The target was a phage protein from Vibrionaceae. Its site combined a strand, an adjoining helical stretch and nearby loops, offering aromatic, aliphatic and charged side chains to a nanobody binder.

Target sequence: MAIQAVEVKRDEMGNFVHPDYPWALESGDYADVAMWFVDHGLFYQVDLFDRSASEELKREFYQSESKNLTIWNPKPPCAGAFLLAIQNYEDEPYAVWAVHAEQIRAV

Starting nanobody: QVQLQESGGGLVQPGGSLRLSCAASGSILGDFDVGWYRQPPGKQREWVATILVLGRTSYADSVKGRFAISRDNAKNTVYLQMNDLKPEDTAVYYCNAMYFIEESWGQGTQVTVSS

Predicted structure:
């Protein structure tokens, strides 16, 4: 079955996880990560908050006691990309995007 | 497009150690999944180790416990620490970087483990 975009419903802290999220990205087993994306015909991109957010947004987030991610709205890397996750893991916020490889021109 | 340059290869005796470097220019390597591959003489290129953007690492069974991959974002460089080297580790070692649909390879560095 093709993995499909779902409605992004972020929780009160701004977290979102797609139902089919590839938990292998958290474990670091590259063979499982590579296989999962290949088997589903997907390219993916990880957006790290510390590298993508403005200095003003980073200051706001890290000076807060709540560490609420609702202030961060990462943008898709291309048309047709859909979100697999927005999470804050051990104060390292990140977003994971996917796009179907068939939607990308070969050149 | 990111440009990759491997270094640190050479001749070493069995049981020895080497540290390979994969230095990048043109892009920030910290946004890439970075892997090391090797091509032994007369054989196909095989995967060795990978470090993901999120920092998780993984290794081929043949090198687990002996090799360690790491990333230094300040230097825009990924390393492969190779310990307890064996003649079977003799190969040209290649660095690979993946970002979304972009894939780049270095030119390779020779590692020779011989008495």
């Amino acid at each position: 079955m093709a993995i499909q975009a779902v409605e992004v419903k972020r929780d009160e802290m701004g977290n979102f996880v797609h139902p089919d999220y590839p938990w292998a990205l958290e474990s670091g087993d590259y063979a499982d990560v590579a296989m999962w994306f290949v088997d589903h015909g997907l390219f993916y991109q990880v957006d790290l908050f510390d590298r993508s957010a403005s200095e003003e947004l980073k200051r706001e987030f890290y000076q807060s006691e709540s560490k609420n991610l609702t202030i961060w709205n990462p943008k898709p890397p291309c048309a047709g990309a859909f979100l697999l996750a927005i999470q804050n893991y051990e104060d390292e916020p990140y977003a994971v995007w996917a796009v179907h490889a068939e939607q990308i021109r070969a050149v | 497009q990111v440009q990759l340059q491997e270094s640190g290869g050479g001749l070493v005796q069995p049981g020895g150690s080497l540290r390979l470097s994969c230095a990048a220019s043109g892009s920030i390597l910290g946004d890439f999944d970075v892997g090391w591959y090797r091509q032994p003489p007369g054989k196909q290129r095989e995967w060795v180790a990978t470090i993901l953007v999120l920092g998780r690492t993984s290794y081929a069974d043949s090198v687990k416990g002996r090799f360690a991959i790491s990333r230094d974002n300040a230097k825009n460089t990924v390393y492969l620490q190779m310990n307890d080297l064996k003649p079977e580790d003799t190969a040209v070692y290649y660095c690979n970087a993946m970002y979304f649909i972009e894939e780049s390879w270095g030119q390779g560095t020779q590692v020779t483990v011989s008495s």

Residues are numbered sequentially along each chain, not by an antibody scheme, and all mutations were in the binder. Structures and effects alike came from computed predictions, not measurements. The starting design was the first lead.

The first step combined Asp33Tyr in CDR1 with Val53Gly in CDR2. Asp33 had hydrogen-bonded to target Tyr44, and Val53 had rested against target Val46 and Leu48. The pair severely impaired predicted binding. No reliable pose emerged, perhaps because a polar bond and a hydrophobic contact were disturbed together.

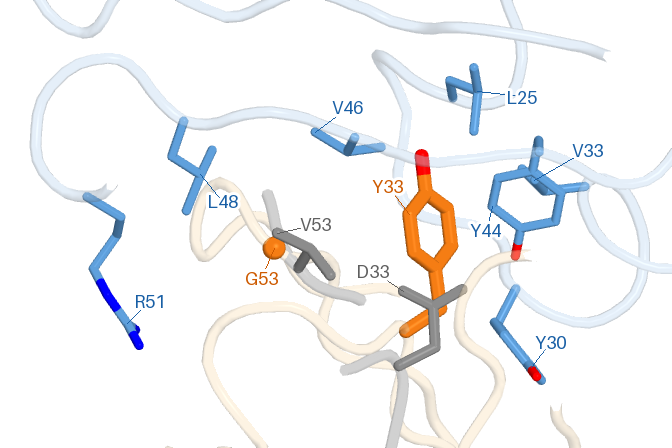
Asp33Tyr and Val53Gly near target Tyr44, Val46 and Leu48, with old side chains gray, new ones orange and target residues blue. In every panel, a dashed line is a polar contact in that particular model; the text counts only contacts that most of the models share.

Next, Asp33Glu lengthened the partner of target Tyr44, while Leu54Tyr replaced a CDR2 contact with target Val46 and Tyr94. This variant was expected to bind far less tightly than the current lead. Its placement was uncertain, and either larger side chain might have crowded the interface.

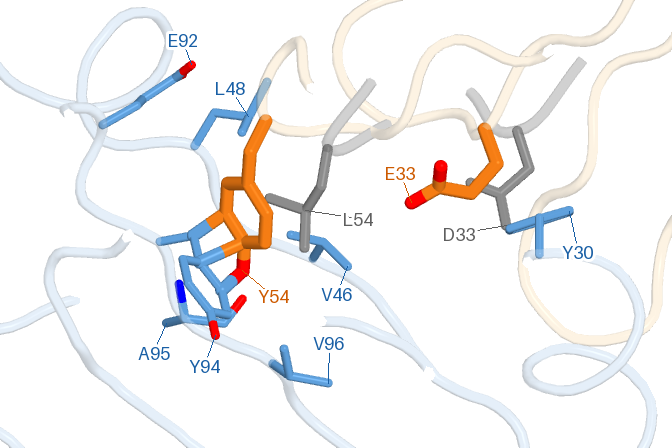
Leu54Tyr and Asp33Glu with target Tyr30, Val46, Leu48 and Tyr94.

Leu52Trp, Leu54Glu and Ile101Ala followed. Leu52 had touched target Gly28 and Tyr30, Leu54 target Val46 and Tyr94, and Ile101, in CDR3, target Phe43 and Ile104. Predicted affinity fell sharply, without a dependable pose. Enlarging, charging and trimming three hydrophobic contacts offered several possible causes.

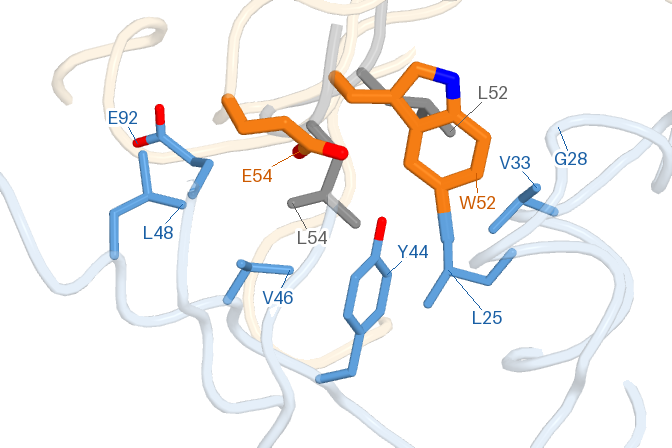
Leu52Trp and Leu54Glu with target Gly28, Tyr44, Val46 and Leu48.

Thr57His altered a CDR2 residue that grazed target Gly28, and Ile101Leu reshaped the contact with target Phe43 and Ile104. They left the modelled binder about as potent as before and were not kept. His57 made no lasting contact, while Leu101 retained both partners, suggesting that either aliphatic isomer fitted.

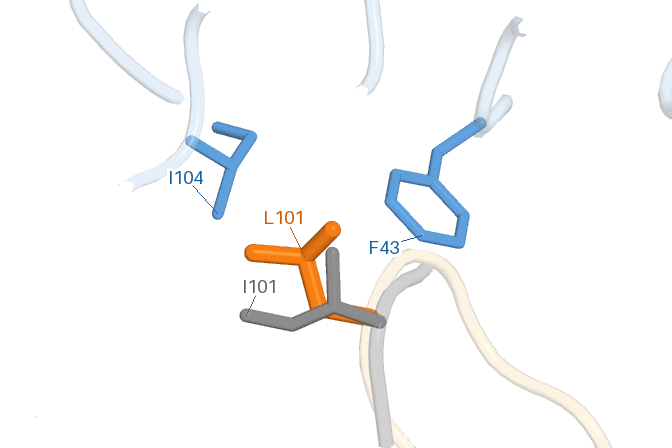
Ile101Leu beside target Phe43 and Ile104.

Ile101Leu was then paired with Leu52Val, shortening the side chain against target Gly28 and Tyr30. Computed binding went down, and the pose became unreliable. Since Leu101 had just been tolerated, valine's shorter reach was the likelier cause.

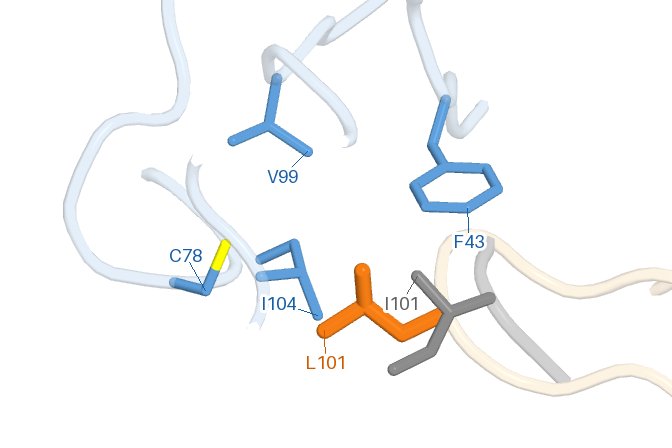
Ile101Leu with target Phe43, Cys78, Val99 and Ile104.

The next step introduced Thr50Lys in CDR2 and Tyr99Arg in CDR3. Thr50 had leaned on target Tyr30, and Tyr99 had packed against and hydrogen-bonded to target Gln45. Together they greatly improved predicted binding, and this variant became the current lead.

Lys50 formed a salt bridge with target Asp32. Arg99 still lay against target Gln45, but also hydrogen-bonded to the target's Val46 backbone and paired with its Asp47. Binder Ile28 gained contact with target Arg51, while binder Trp47 and Ser58 lost some contacts around target Tyr30. Matching positive charges to two aspartates plausibly drove the gain, though this step could not apportion it.

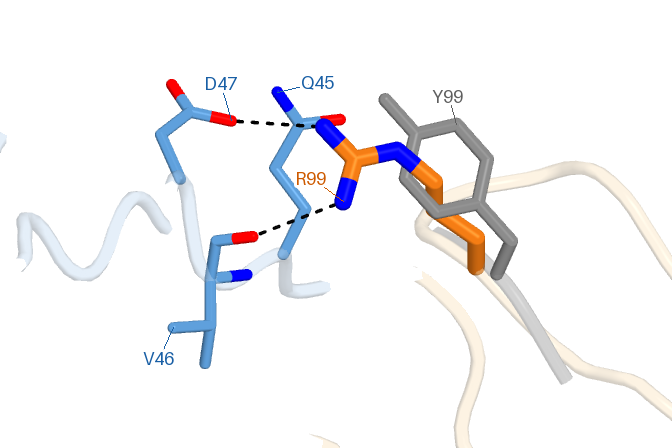
Tyr99Arg beside target Gln45, Val46 and Asp47.

On that lead came Val53Asp, Arg56Pro and Arg99Phe. Val53 had contacted target Val46 and Leu48, Arg56 in CDR2 had brushed the region around target Leu25, and Arg99 had paired with target Asp47. The variant was expected to bind much more weakly. No trustworthy pose remained; charge on a hydrophobic patch, a constrained backbone and a lost salt bridge were all possible reasons.

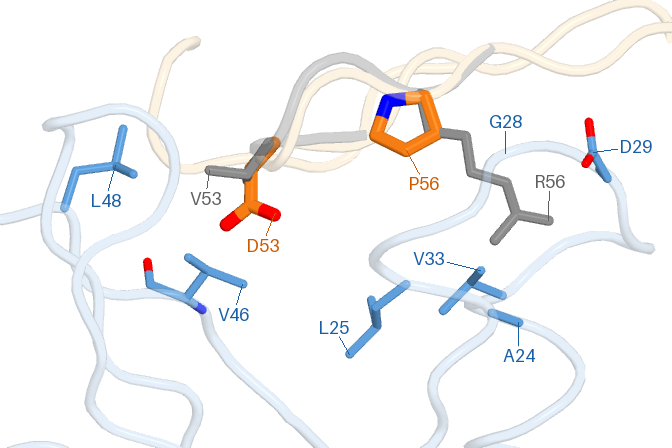
Arg56Pro and Val53Asp, overlaid on the earlier design's pose, with target Leu25, Gly28, Val46 and Leu48.

Ile28Leu and Asp31Ser changed two CDR1 residues touching target Arg51, with which Asp31 had formed a salt bridge. Predicted affinity dropped steeply. Leu28 hardly reached the arginine, Ser31 had no steady partner, and binder Arg99 lost its bonds to target Val46 and Asp47. Loosening CDR1 may have unsettled the neighboring interface too.

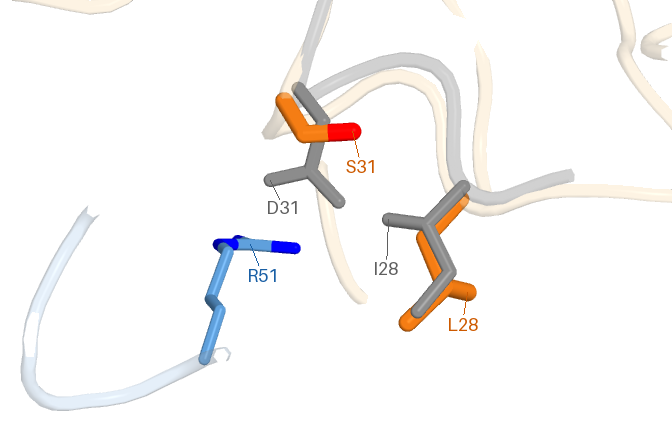
Asp31Ser and Ile28Leu near target Arg51.

Gly30Glu, Phe100Tyr and Ile101Leu came next. The Gly30 backbone had bonded to target Arg51. Phe100, in CDR3, had nestled among target Phe43, Tyr44, Gln45, Pro77, Cys78 and Val99, with Ile101 alongside on target Phe43 and Ile104. The trio rendered the modelled binder far less potent, with no credible pose. A hydroxyl might have suited that largely nonpolar pocket poorly, although the new glutamate could also have been responsible.

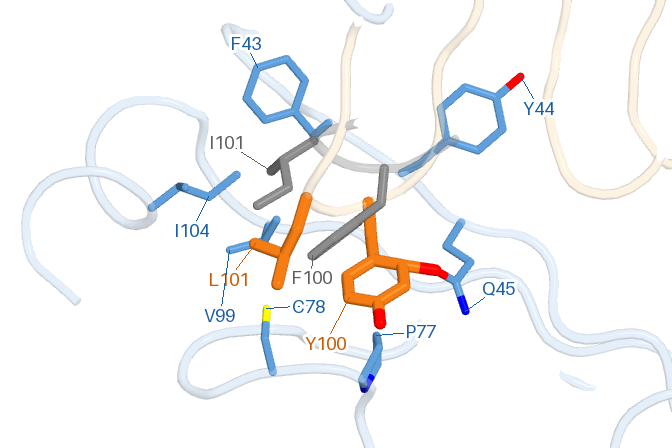
Phe100Tyr and Ile101Leu with target Phe43, Tyr44, Pro77, Cys78, Val99 and Ile104.

Another step combined Phe32Tyr in CDR1, Lys50Thr, and Met98Gln in CDR3. Neither Phe32 nor Met98 had touched the target consistently, whereas Lys50 had paired with target Asp32. Computed binding went up, and all three mutations entered the current lead.

Thr50 returned to target Tyr30, and binder Trp47 and Ser58 recovered their contacts there. Gln98 only skimmed that ring, and binder Tyr32 made no steady contact. Restored packing may have outweighed the salt bridge, though indirect effects of the other two mutations remained possible. Lys50 thus looked dispensable, pointing to Arg99 for the earlier gain.

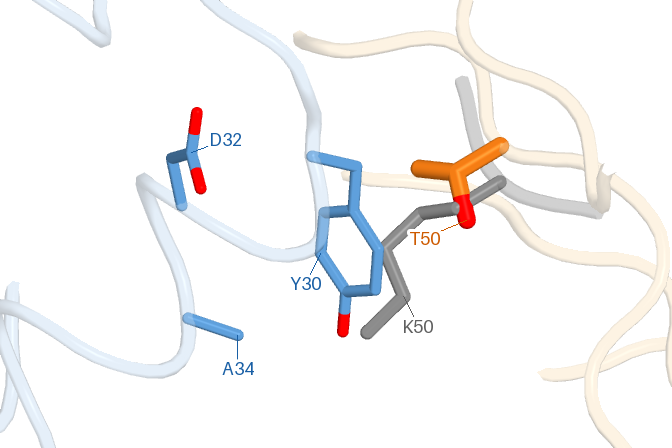
Lys50Thr near target Tyr30, Asp32 and Ala34.

Val53Leu then enlarged the contact with target Val46 and Leu48, while Arg56His replaced a residue that lay against target Ser27 and bonded to its backbone. These mutations badly impaired predicted binding and left the pose unresolved. Leucine may have fitted poorly, or histidine may have lacked arginine's reach.

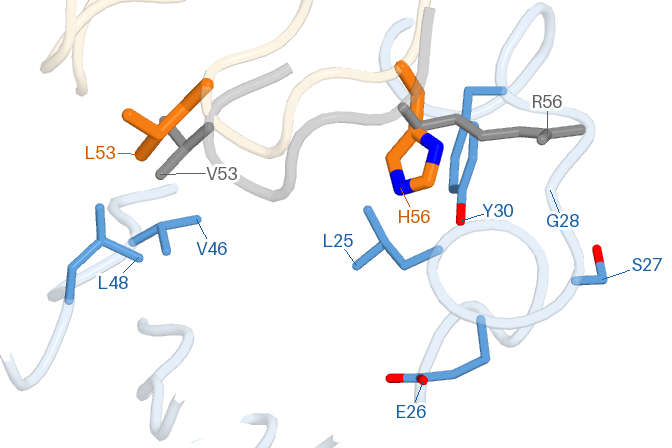
Arg56His and Val53Leu with target Ser27, Val46 and Leu48.

Gly30Arg added a side chain where glycine had grazed target Leu48, and Asp33Glu again extended the partner of target Tyr44. The variant was expected to bind about as well as the current lead, which stayed in place. Arg30 touched target Leu48 and Arg51 and formed a salt bridge with target Glu92; Glu33 kept the hydrogen bond. Binder Asp31 lost packing against target Arg51, so gains and losses may have cancelled. This tolerance of Glu33 cast suspicion on Leu54Tyr in the second step.

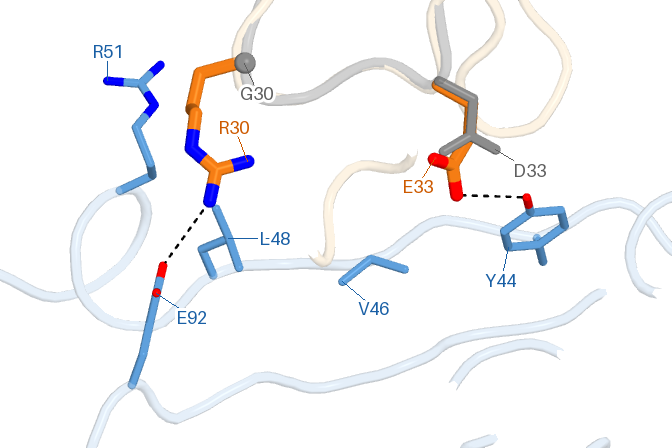
Gly30Arg and Asp33Glu with target Tyr44, Leu48, Arg51 and Glu92.

Leu54Tyr returned with Arg99Tyr, replacing the contact with target Val46 and Tyr94 and the salt bridge to target Asp47. Predicted affinity plunged, and no convincing pose was found. Losing the charge probably hurt, but the starting design had docked with Tyr99, so the bulkier Tyr54 was again suspect.

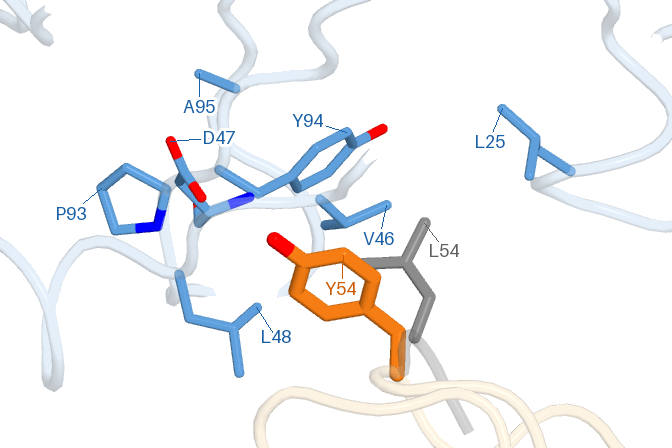
Leu54Tyr, overlaid on the earlier design's pose, with target Val46, Leu48 and Tyr94.

Arg56Gly and Ser58Gly removed two CDR2 side chains. Arg56 had engaged target Ser27, while Ser58 had touched target Asp29 and Tyr30 and bonded to the latter's backbone. This made the modelled binder less potent. The glycines only brushed target Gly28 and Tyr30, so lost hydrogen bonds and a more flexible loop were plausible causes.

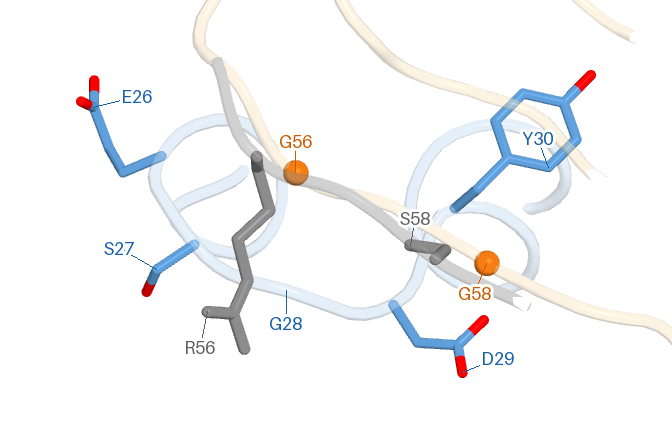
Arg56Gly and Ser58Gly along target Glu26 to Tyr30.

Asp31Arg reversed the charge paired with target Arg51, and Leu52Gly removed light contacts with target Leu25, Tyr30, Val33 and Tyr44. Computed binding went down markedly. Both new residues touched the target only faintly, and binder Trp47, Arg56 and Ser58 lost contacts. Repulsion between the arginines and a gap under CDR2 could each have contributed.

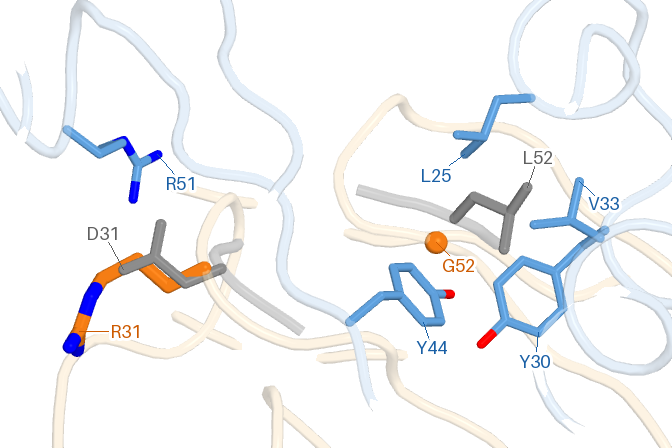
Asp31Arg and Leu52Gly with target Leu25, Tyr30, Val33, Tyr44 and Arg51.

Ile28Asp changed a residue resting on target Arg51, and Arg56Val replaced the partner of target Ser27. The pair strongly impaired predicted binding. Asp28 gained a salt bridge with target Arg51, while Val56 touched target Glu26 without the former hydrogen bond. These contacts did not fully explain so large a loss.

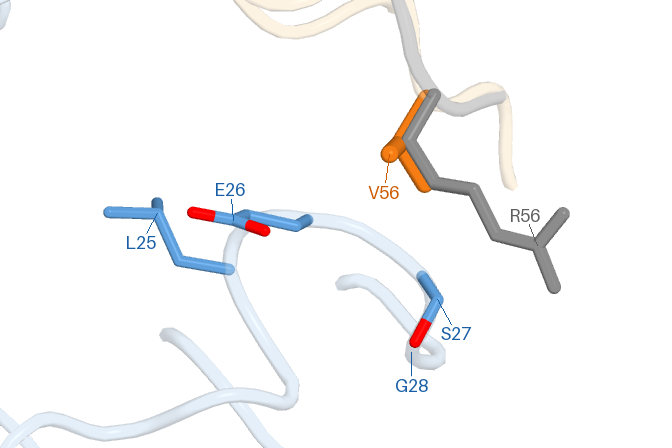
Arg56Val beside target Leu25, Glu26, Ser27 and Gly28.

The best design overall was the lead from the tenth step, differing from the start by Phe32Tyr, Met98Gln and Tyr99Arg. It had a confidently modelled interface and far stronger predicted binding than the starting nanobody.

Final nanobody: QVQLQESGGGLVQPGGSLRLSCAASGSILGDYDVGWYRQPPGKQREWVATILVLGRTSYADSVKGRFAISRDNAKNTVYLQMNDLKPEDTAVYYCNAQRFIEESWGQGTQVTVSS

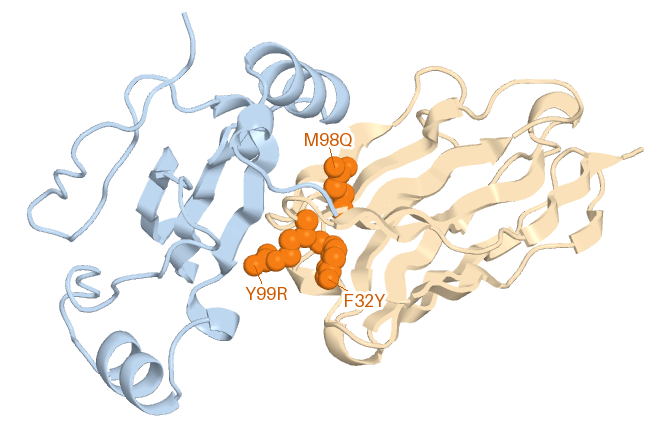
The final complex, with the target pale blue, the binder pale orange and side chains that differ from the start as orange spheres.

For this target, the predictions favored complementary charges around a hydrophobic center: binder Arg99 facing target Asp47, and binder Asp31, supported by Ile28, facing target Arg51. Between and beside them, they favored modest aliphatic side chains at binder positions 52 to 54, phenylalanine at 100 in the pocket by target Phe43, and isoleucine or leucine at 101. Either acidic residue at binder position 33 could bond to target Tyr44. Binder Trp47, Thr50 and Ser58 held target Tyr30, while Arg56 reached the nearby backbone.

The predictions disfavored combinations that put bulk, charge or gaps at binder positions 52 to 54, removed the charges at 31 or 99, or replaced Arg56, although no mutation was tested alone. An extra salt bridge did not guarantee better predicted binding, so the packing it might displace deserved equal attention.